Editing a minibinder against a bacterial alpha/beta hydrolase

The target was an alpha/beta fold hydrolase from Ciceribacter thiooxidans, possibly a single domain of the full protein.

Target sequence: MQHWYLGPILDFSYSYADTLANLRRYIMENGITRVALIGSSMGGFAAMKLGSDISADLVLAFAPQACLHAAWRERALDRRWPWKMAEIANIGYDGLDVRRAYISSAPASTVLFYDSSLHVDRQHARHMEGLPGVELIEVEGGHHVATPLARAGEITRRLKQFESALELTHEHGAA

The starting design was a 71-residue minibinder with a helix and three strands.

Starting binder: MRRSRLLVVVLDIPNDFYRLLLRRLRRLADGDADVDVDVDDEGASDGFRAVARYASAGHRYAIFHLRFDDR

Computed backbone of the complex, before any changes:
Amino acid sequence: MQHWYLGPILDFSYSYADTLANLRRYIMENGITRVALIGSSMGGFAAMKLGSDISADLVLAFAPQACLHAAWRERALDRRWPWKMAEIANIGYDGLDVRRAYISSAPASTVLFYDSSLHVDRQHARHMEGLPGVELIEVEGGHHVATPLARAGEITRRLKQFESALELTHEHGAA
Amino acid sequence: MRRSRLLVVVLDIPNDFYRLLLRRLRRLADGDADVDVDVDDEGASDGFRAVARYASAGHRYAIFHLRFDDR
């Protein structure tokens, strides 16, 4: 039972807290100096939430959900996944509103791609508006905006730009 | 010491896109012949659970691919 990566991940973790612990352990044990998360829809929510919790350097989110609270979703007319949403509410996971998470701790940079012609995706995207480090980019493509952007090389381009900027900061910060 | 080592966590990205990303990252790793890429398309089959796979592209990139397995 997998809901926005809030629960267990086969061969990786037994809970959200365990997911964080395993990522942090991997980062420490393997000399990781920079972290990027890339996710679409439910994975976009997870990329942003994990990105906040581990203080990631870059998040690329494609048509993500930004808030999973029932009252918020009702106002956004987001009626998707009624049984999964009921289960999440019953378990009572923390951090279902990524805007609140970002106010407490945000990744250095978040780029959020969405098609504004889709009302629900637009409401989730606009929920992240005005937060530090967050750039909202309107694209065409419906809900599945990641596919054409990946084929055009945009994801690799953003990673390359991110990596180059970090190397410049690394050189100047060696004082 | 060495160049930055980047961890990339990829979530709910289809396997075809993930393979393209991994191939492009491999090229960015300056032709590292010792790239340990284990991206099998037996990608399997348990339609309602998230799974994780690990790969690397040279010494600069470590990659976790987390996805909801669809059948």
């Amino acid at each position: 039972m997998q809901h926005w990566y809030l629960g267990p991940i086969l061969d990786f973790s037994y809970s959200y807290a365990d997911t964080l612990a395993n990522l942090r352990r991997y980062i420490m044990e393997n000399g990781i100096t920079r972290v990027a998360l890339i996710g679409s829809s439910m994975g976009g929510f997870a990329a942003m939430k994990l990105g906040s919790d581990i203080s990631a350097d870059l998040v690329l989110a494609f048509a993500p959900q930004a808030c999973l609270h029932a009252a918020w979703r009702e106002r956004a007319l987001d009626r998707r996944w009624p049984w999964k949403m009921a289960e999440i509410a019953n378990i009572g996971y923390d951090g279902l509103d990524v805007r609140r998470a970002y106010i407490s701790s945000a990744p250095a940079s978040t780029v959020l791609f969405y098609d504004s012609s889709l009302h629900v995706d637009r409401q989730h995207a606009r929920h992240m508006e005005g937060l530090p480090g967050v750039e909202l980019i309107e694209v065409e493509g419906g809900h599945h905006v990641a596919t054409p952007l990946a084929r055009a090389g945009e994801i690799t381009r953003r990673l390359k730009q991110f990596e180059s900027a970090l190397e410049l900061t690394h050189e100047h910060g060696a004082a | 010491m060495r160049r930055s080592r980047l961890l990339v966590v990829v979530l709910d990205i289809p396997n075809d896109f993930y393979r393209l990303l991994l191939r492009r990252l491999r090229r960015l790793a300056d032709g590292d012949a010792d790239v340990d890429v284990d991206v099998d398309d037996e990608g399997a089959s348990d339609g309602f659970r998230a799974v994780a796979r690990y790969a690397s592209a040279g010494h600069r990139y470590a990659i976790f691919h987390l996805r909801f397995d669809d059948r």

The site centered on the target's strand from Arg34 to Ser40, which paired with the binder's first strand through backbone hydrogen bonds. Around it lay the target's N-terminal loop and helices bearing Tyr26, Gly43 and Glu163. None of these binders was made or assayed, so every structure and outcome here is a prediction. A script chose the edits, applying each step to the best design so far.

Step 1. L11Q made the modelled interaction much weaker. The binder's Leu11, on the first strand, had rested against the target's Tyr5, Gly43 and Ala47 while its backbone bonded to Ile38 and Ser40. With glutamine, no reliable pose emerged. A polar amide probably suited this largely nonpolar pocket poorly.

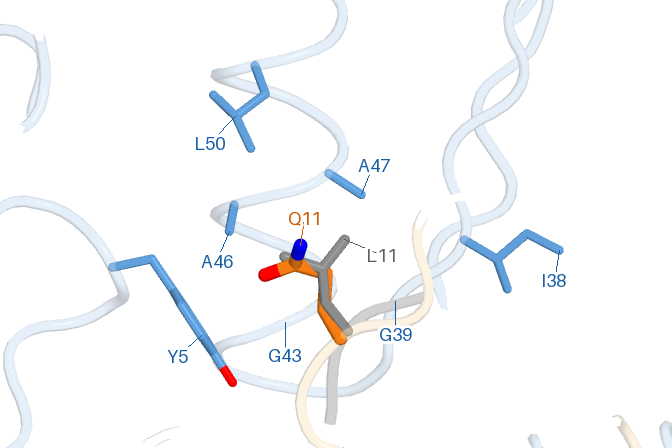
L11Q near the target's Tyr5, Gly43 and Ala47, with the old side chain gray, the new one orange and target residues blue. Only one of the repeated predictions is pictured each time, with dashes for its possible hydrogen bonds; the text follows the consensus of the predictions, so the two can differ.

Step 2. A62W left the computed interaction about the same. On the binder's third strand, alanine had touched the target's Tyr26, whereas tryptophan reached Ile32. The large ring seemed to trade one contact for another, and it was not kept.

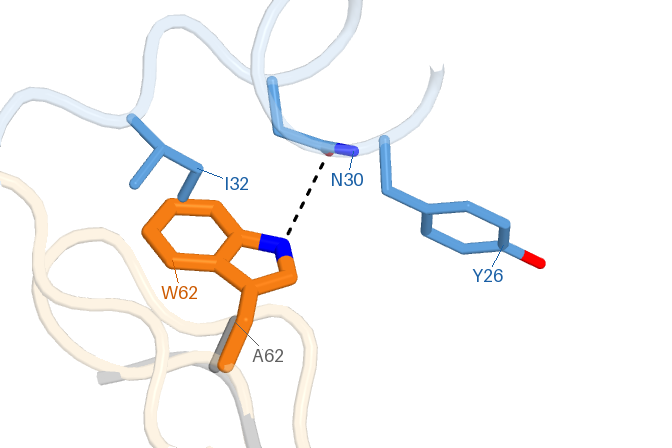
A62W beside the target's Tyr26, Asn30 and Ile32.

Step 3. R5H with L11Q underperformed in silico. The binder's Arg5 had lain against the target's Ile32 and bonded to Thr33 and Arg34, at the opposite end of the paired strand from Leu11. The variant could not be placed with confidence. Since L11Q alone had done the same, this said little about histidine.

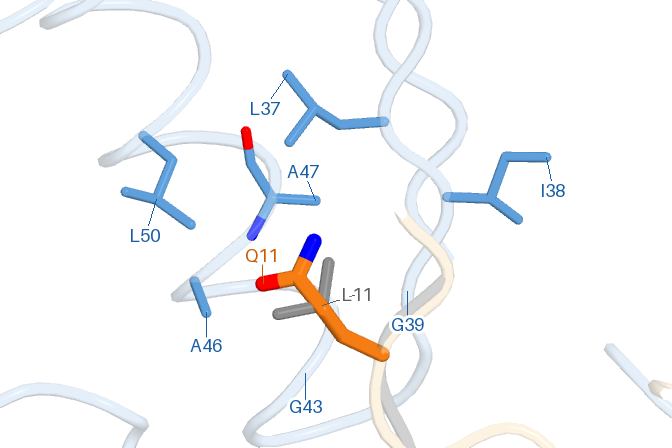
L11Q, one of two edits, near the target's Ile38, Gly43 and Ala47.

Step 4. L11G was computed to be unfavorable. Glycine gave up leucine's packing and both strand-pairing bonds, leaving a backbone hydrogen bond to the target's Tyr5, and the binder shifted. Taken with glutamine, this suggested that the pocket needed to be filled with something hydrophobic.

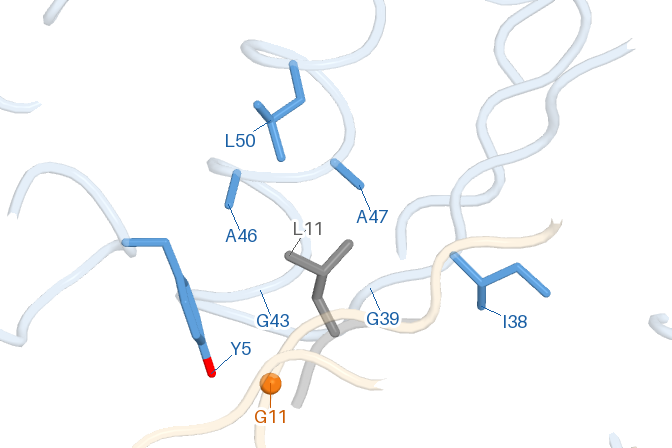
L11G among the target's Tyr5, Ile38, Gly43 and Ala47.

Step 5. With S4R and H59R, the modelled interaction got stronger, and this became the best design so far. Direct contacts did not explain it: position 4, on the first strand, only grazed the target before and after, and position 59, on the third, had no stable partner. On the binder's helix, Phe17 moved from the target's Ile155 to Thr147 and Arg151, while Leu21 picked up Ile155. Neither edit could be credited individually.

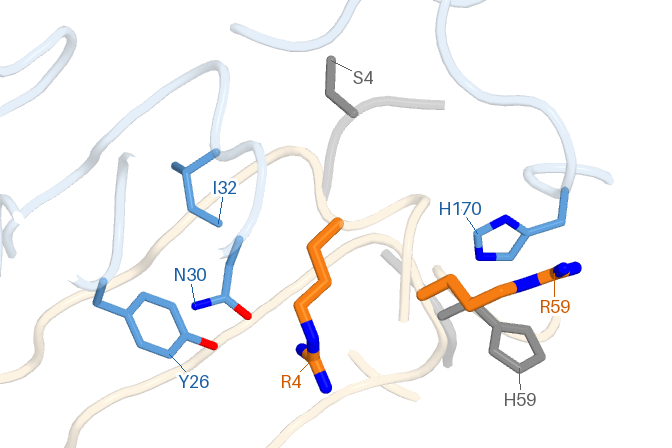
S4R and H59R, with the old binder laid onto the new pose, and the target's Tyr26, Asn30, Ile32 and His170.

Step 6. L28W weakened the predicted interaction. Leucine, on the binder's helix, had only brushed the target's Thr156, while tryptophan lay against Thr156, Leu159 and Lys160. However, the binder's Leu21 lost the target's Ile155, and its Tyr61 stopped packing on Glu163. The bulky ring may have gained its contacts at the expense of the surrounding fit.

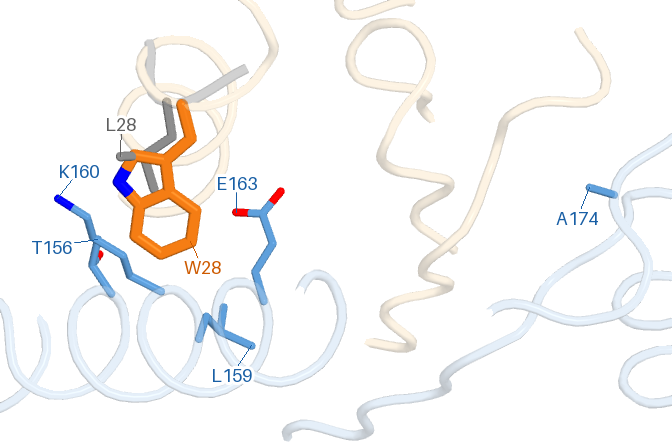
L28W against the target's Thr156, Leu159 and Lys160.

Step 7. The pair L20F and L25V, both on the binder's helix, underperformed in silico. Phenylalanine, like the leucine before it, hardly reached the target's Ala150, and the shorter valine loosened position 25's hold on Leu159. The binder's Arg24 also lost its hydrogen bond to the target's Ala150 backbone. The helix may have sat less snugly, through either edit or both.

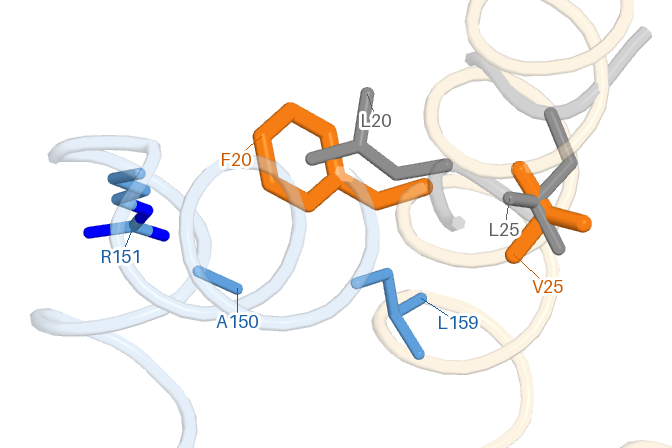
L20F and L25V near the target's Ala150, Arg151 and Leu159.

Step 8. L6I and R67L together were computed to be favorable, and both were carried forward. On the first strand, isoleucine kept leucine's contact with the target's Arg34 and exchanged Val35 for Leu166. On the third, arginine had skimmed the target's Tyr5, and leucine made no lasting contact. The pose shifted, and the binder's Leu11 gained the target's Ala46. Beta-branched isoleucine generally suits strands, which may have helped, but the edits were not separated.

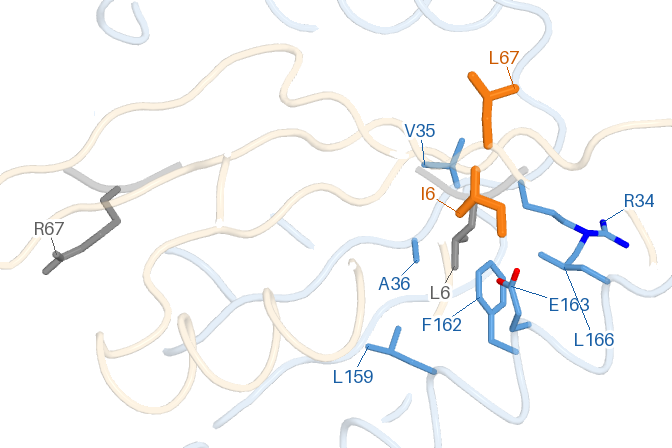
L6I and R67L, with the target's Arg34, Val35 and Leu166.

Step 9. L11Q, on this newer design, sharply weakened the modelled interaction. Leucine had been nestled among the target's Tyr5, Gly43, Ala46 and Ala47, and glutamine again left no dependable pose. Burying an amide without hydrogen-bond partners is costly, which was the likely problem.

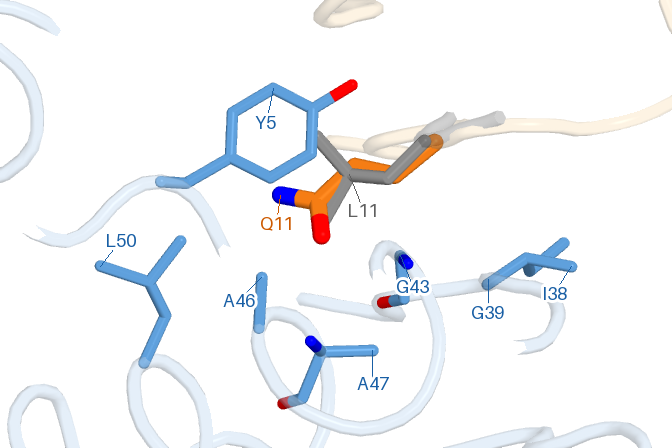
L11Q near the target's Tyr5, Gly43, Ala46 and Ala47.

Step 10. D12Y combined with V51L was computed to be highly unfavorable. The binder's Asp12, in the loop after the first strand, had hydrogen-bonded to the target's Tyr5 and the backbone of Gly43. Tyrosine lost Gly43, packed on Tyr5 and Met42, and took over the backbone bond to Ser40 from the binder's Leu11. On the second strand, valine had touched the target's Tyr26, whereas leucine barely reached Leu10. The pose shifted, and either edit could have been responsible.

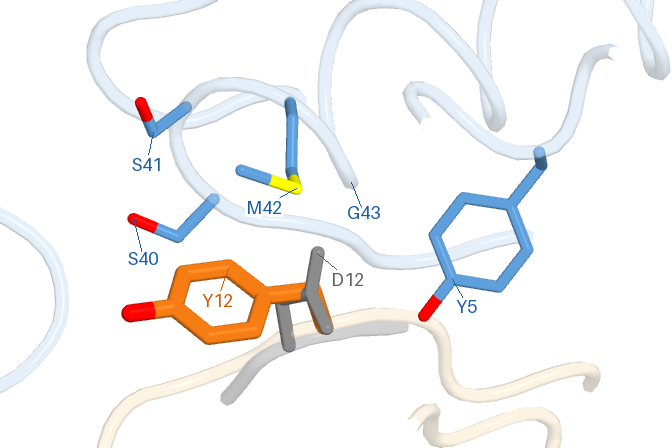
D12Y, one of two edits, beside the target's Tyr5, Ser40, Met42 and Gly43.

Step 11. R5H on its own outperformed the best design so far in silico and replaced it. Histidine kept arginine's packing on the target's Gly31 and Ile32 and its backbone bonds to Thr33 and Arg34, while dropping a hydrogen bond to Asn30. Elsewhere, the binder's Arg59 gained the target's His3. A compact, mostly neutral ring may have fitted this loop better, though the contacts gave no clear reason. The result also pointed to L11Q as the trouble in step 3.

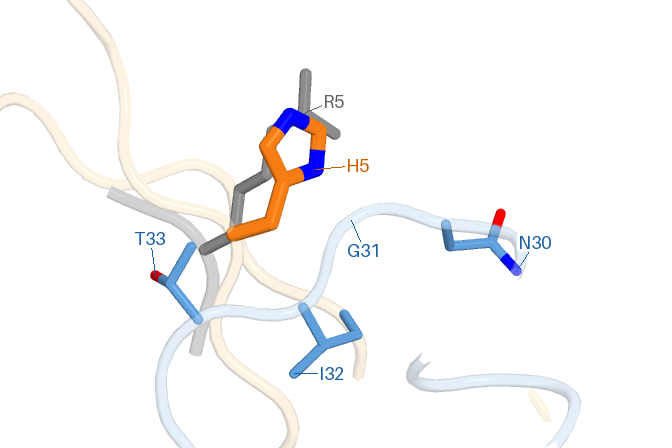
R5H beside the target's Asn30, Gly31, Ile32 and Thr33.

Step 12. Y61S made little difference to the predicted interaction and was not adopted. The binder's Tyr61, on the third strand, had packed on the target's Tyr5, Ile9 and Phe12 and bonded to the Leu10 backbone. Serine offered just a hydrogen bond to Tyr5. Extensive as it looked, the ring's packing was apparently dispensable.

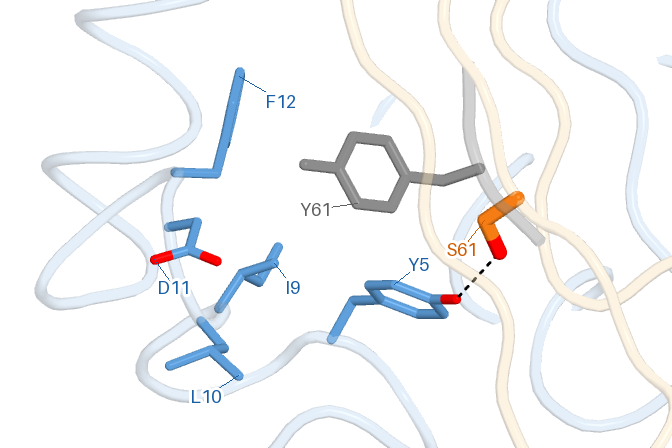
Y61S near the target's Tyr5, Ile9, Leu10 and Phe12.

Step 13. After R24E, the modelled interaction got far weaker. From the binder's helix, Arg24 had lain along the target's Leu159 and formed a salt bridge with Glu163. Glutamate lost both and touched only Thr156. Reversing the charge probably turned attraction to Glu163 into repulsion, and a new salt bridge from the binder's Arg4 to that residue did not make up the loss.

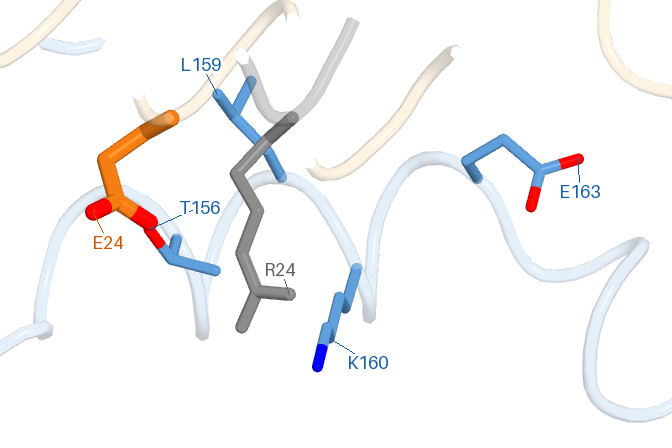
R24E with the target's Thr156, Leu159 and Glu163.

Step 14. I6L plus L11Q underperformed badly in silico. The binder's Ile6 had rested on the target's Arg34, and its Leu11 had filled the pocket by Ala46 and Ala47. No trustworthy pose remained. Glutamine alone had been enough for that before, so the effect of restoring Leu6 could not be read.

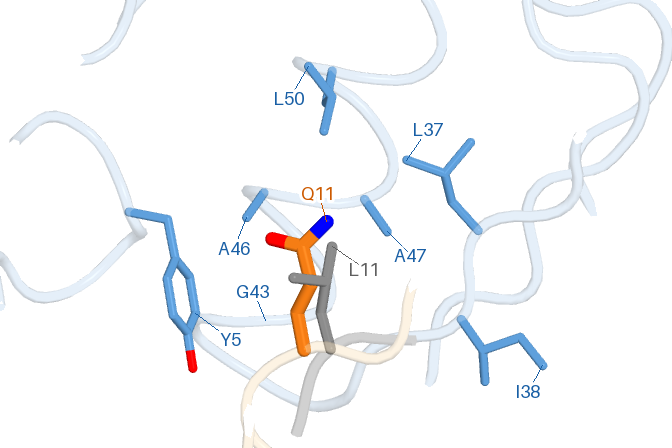
L11Q, one of two edits, near the target's Tyr5, Ala46 and Ala47.

Step 15. H5R and R59H, both returns to starting residues, were computed to be strongly unfavorable. Arginine regained the hydrogen bond to the target's Asn30 but lost Gly31 and the backbone pairing with Arg34, while His59 let go of the target's His3. The pose shifted, pulling the binder's Leu11 off Ala46 and its Phe17 off Phe62 and Ala146. The drop exceeded the gain in step 11, hinting that Arg59 contributed too.

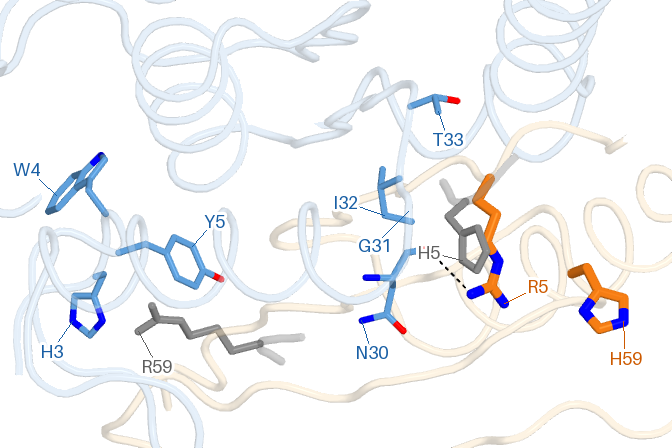
H5R and R59H, with the target's His3, Asn30, Gly31 and Ile32.

Step 16. With I13V and Y61S, the modelled interaction held roughly steady, and neither was kept. In the binder's loop, valine preserved isoleucine's contacts with the target's Ile38 and Gly39, so the missing methyl group seemed unimportant. Serine again replaced tyrosine's broad packing with a hydrogen bond to the target's Tyr5.

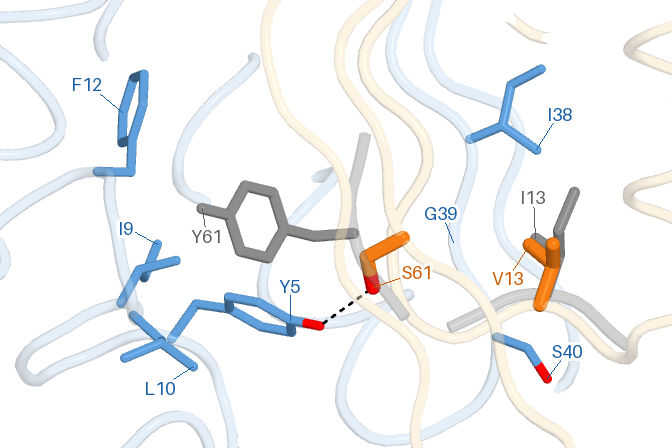
I13V and Y61S, with the target's Tyr5, Phe12, Ile38 and Gly39.

Step 17. L11Q once more left the predicted interaction much weaker. Leucine's packing on the target's Tyr5, Gly43, Ala46 and Ala47 and its backbone bonds to Ile38 and Ser40 gave way to an uncertain pose. Gains elsewhere had evidently not reduced the reliance on this pocket.

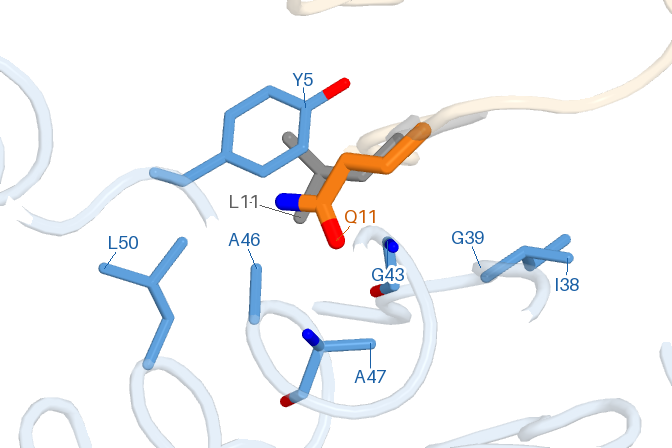
L11Q among the target's Tyr5, Ile38, Ala46 and Ala47.

The best design overall came from step 11 and carried S4R, R5H, L6I, H59R and R67L. It far outperformed the starting binder in silico, with a confidently predicted interface.

Final binder: MRRRHILVVVLDIPNDFYRLLLRRLRRLADGDADVDVDVDDEGASDGFRAVARYASAGRRYAIFHLLFDDR

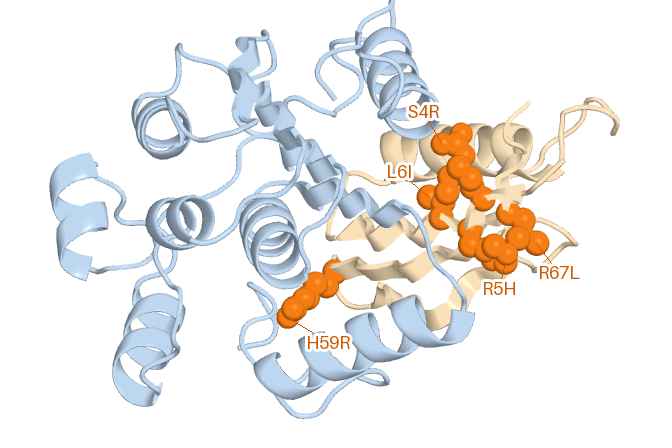
The final complex, with the target pale blue, the binder pale orange and side chains that differ from the start as orange spheres.

For this target, the predictions favored a binder strand paired along Thr33 to Ser40 through positions 5, 7, 9 and 11. The clearest requirement was a hydrophobic side chain at 11, where leucine filled the pocket formed by the target's Tyr5, Gly43, Ala46 and Ala47. Histidine was preferred to arginine at 5. On the binder's helix, positively charged Arg24 suited the target's Glu163, while Phe17 and Leu21, neither edited, covered the hydrophobic surface around Leu159.

Arg4, Ile6, Arg59 and Leu67 were favored only in pairs, and the support for keeping Asp12, Leu20, Leu25 and Val51 likewise came from double edits. Positions 13, 61 and 62 tolerated the changes tried. The predictions argued against glutamine or glycine at 11, a negative charge at 24 and a bulky tryptophan at 28.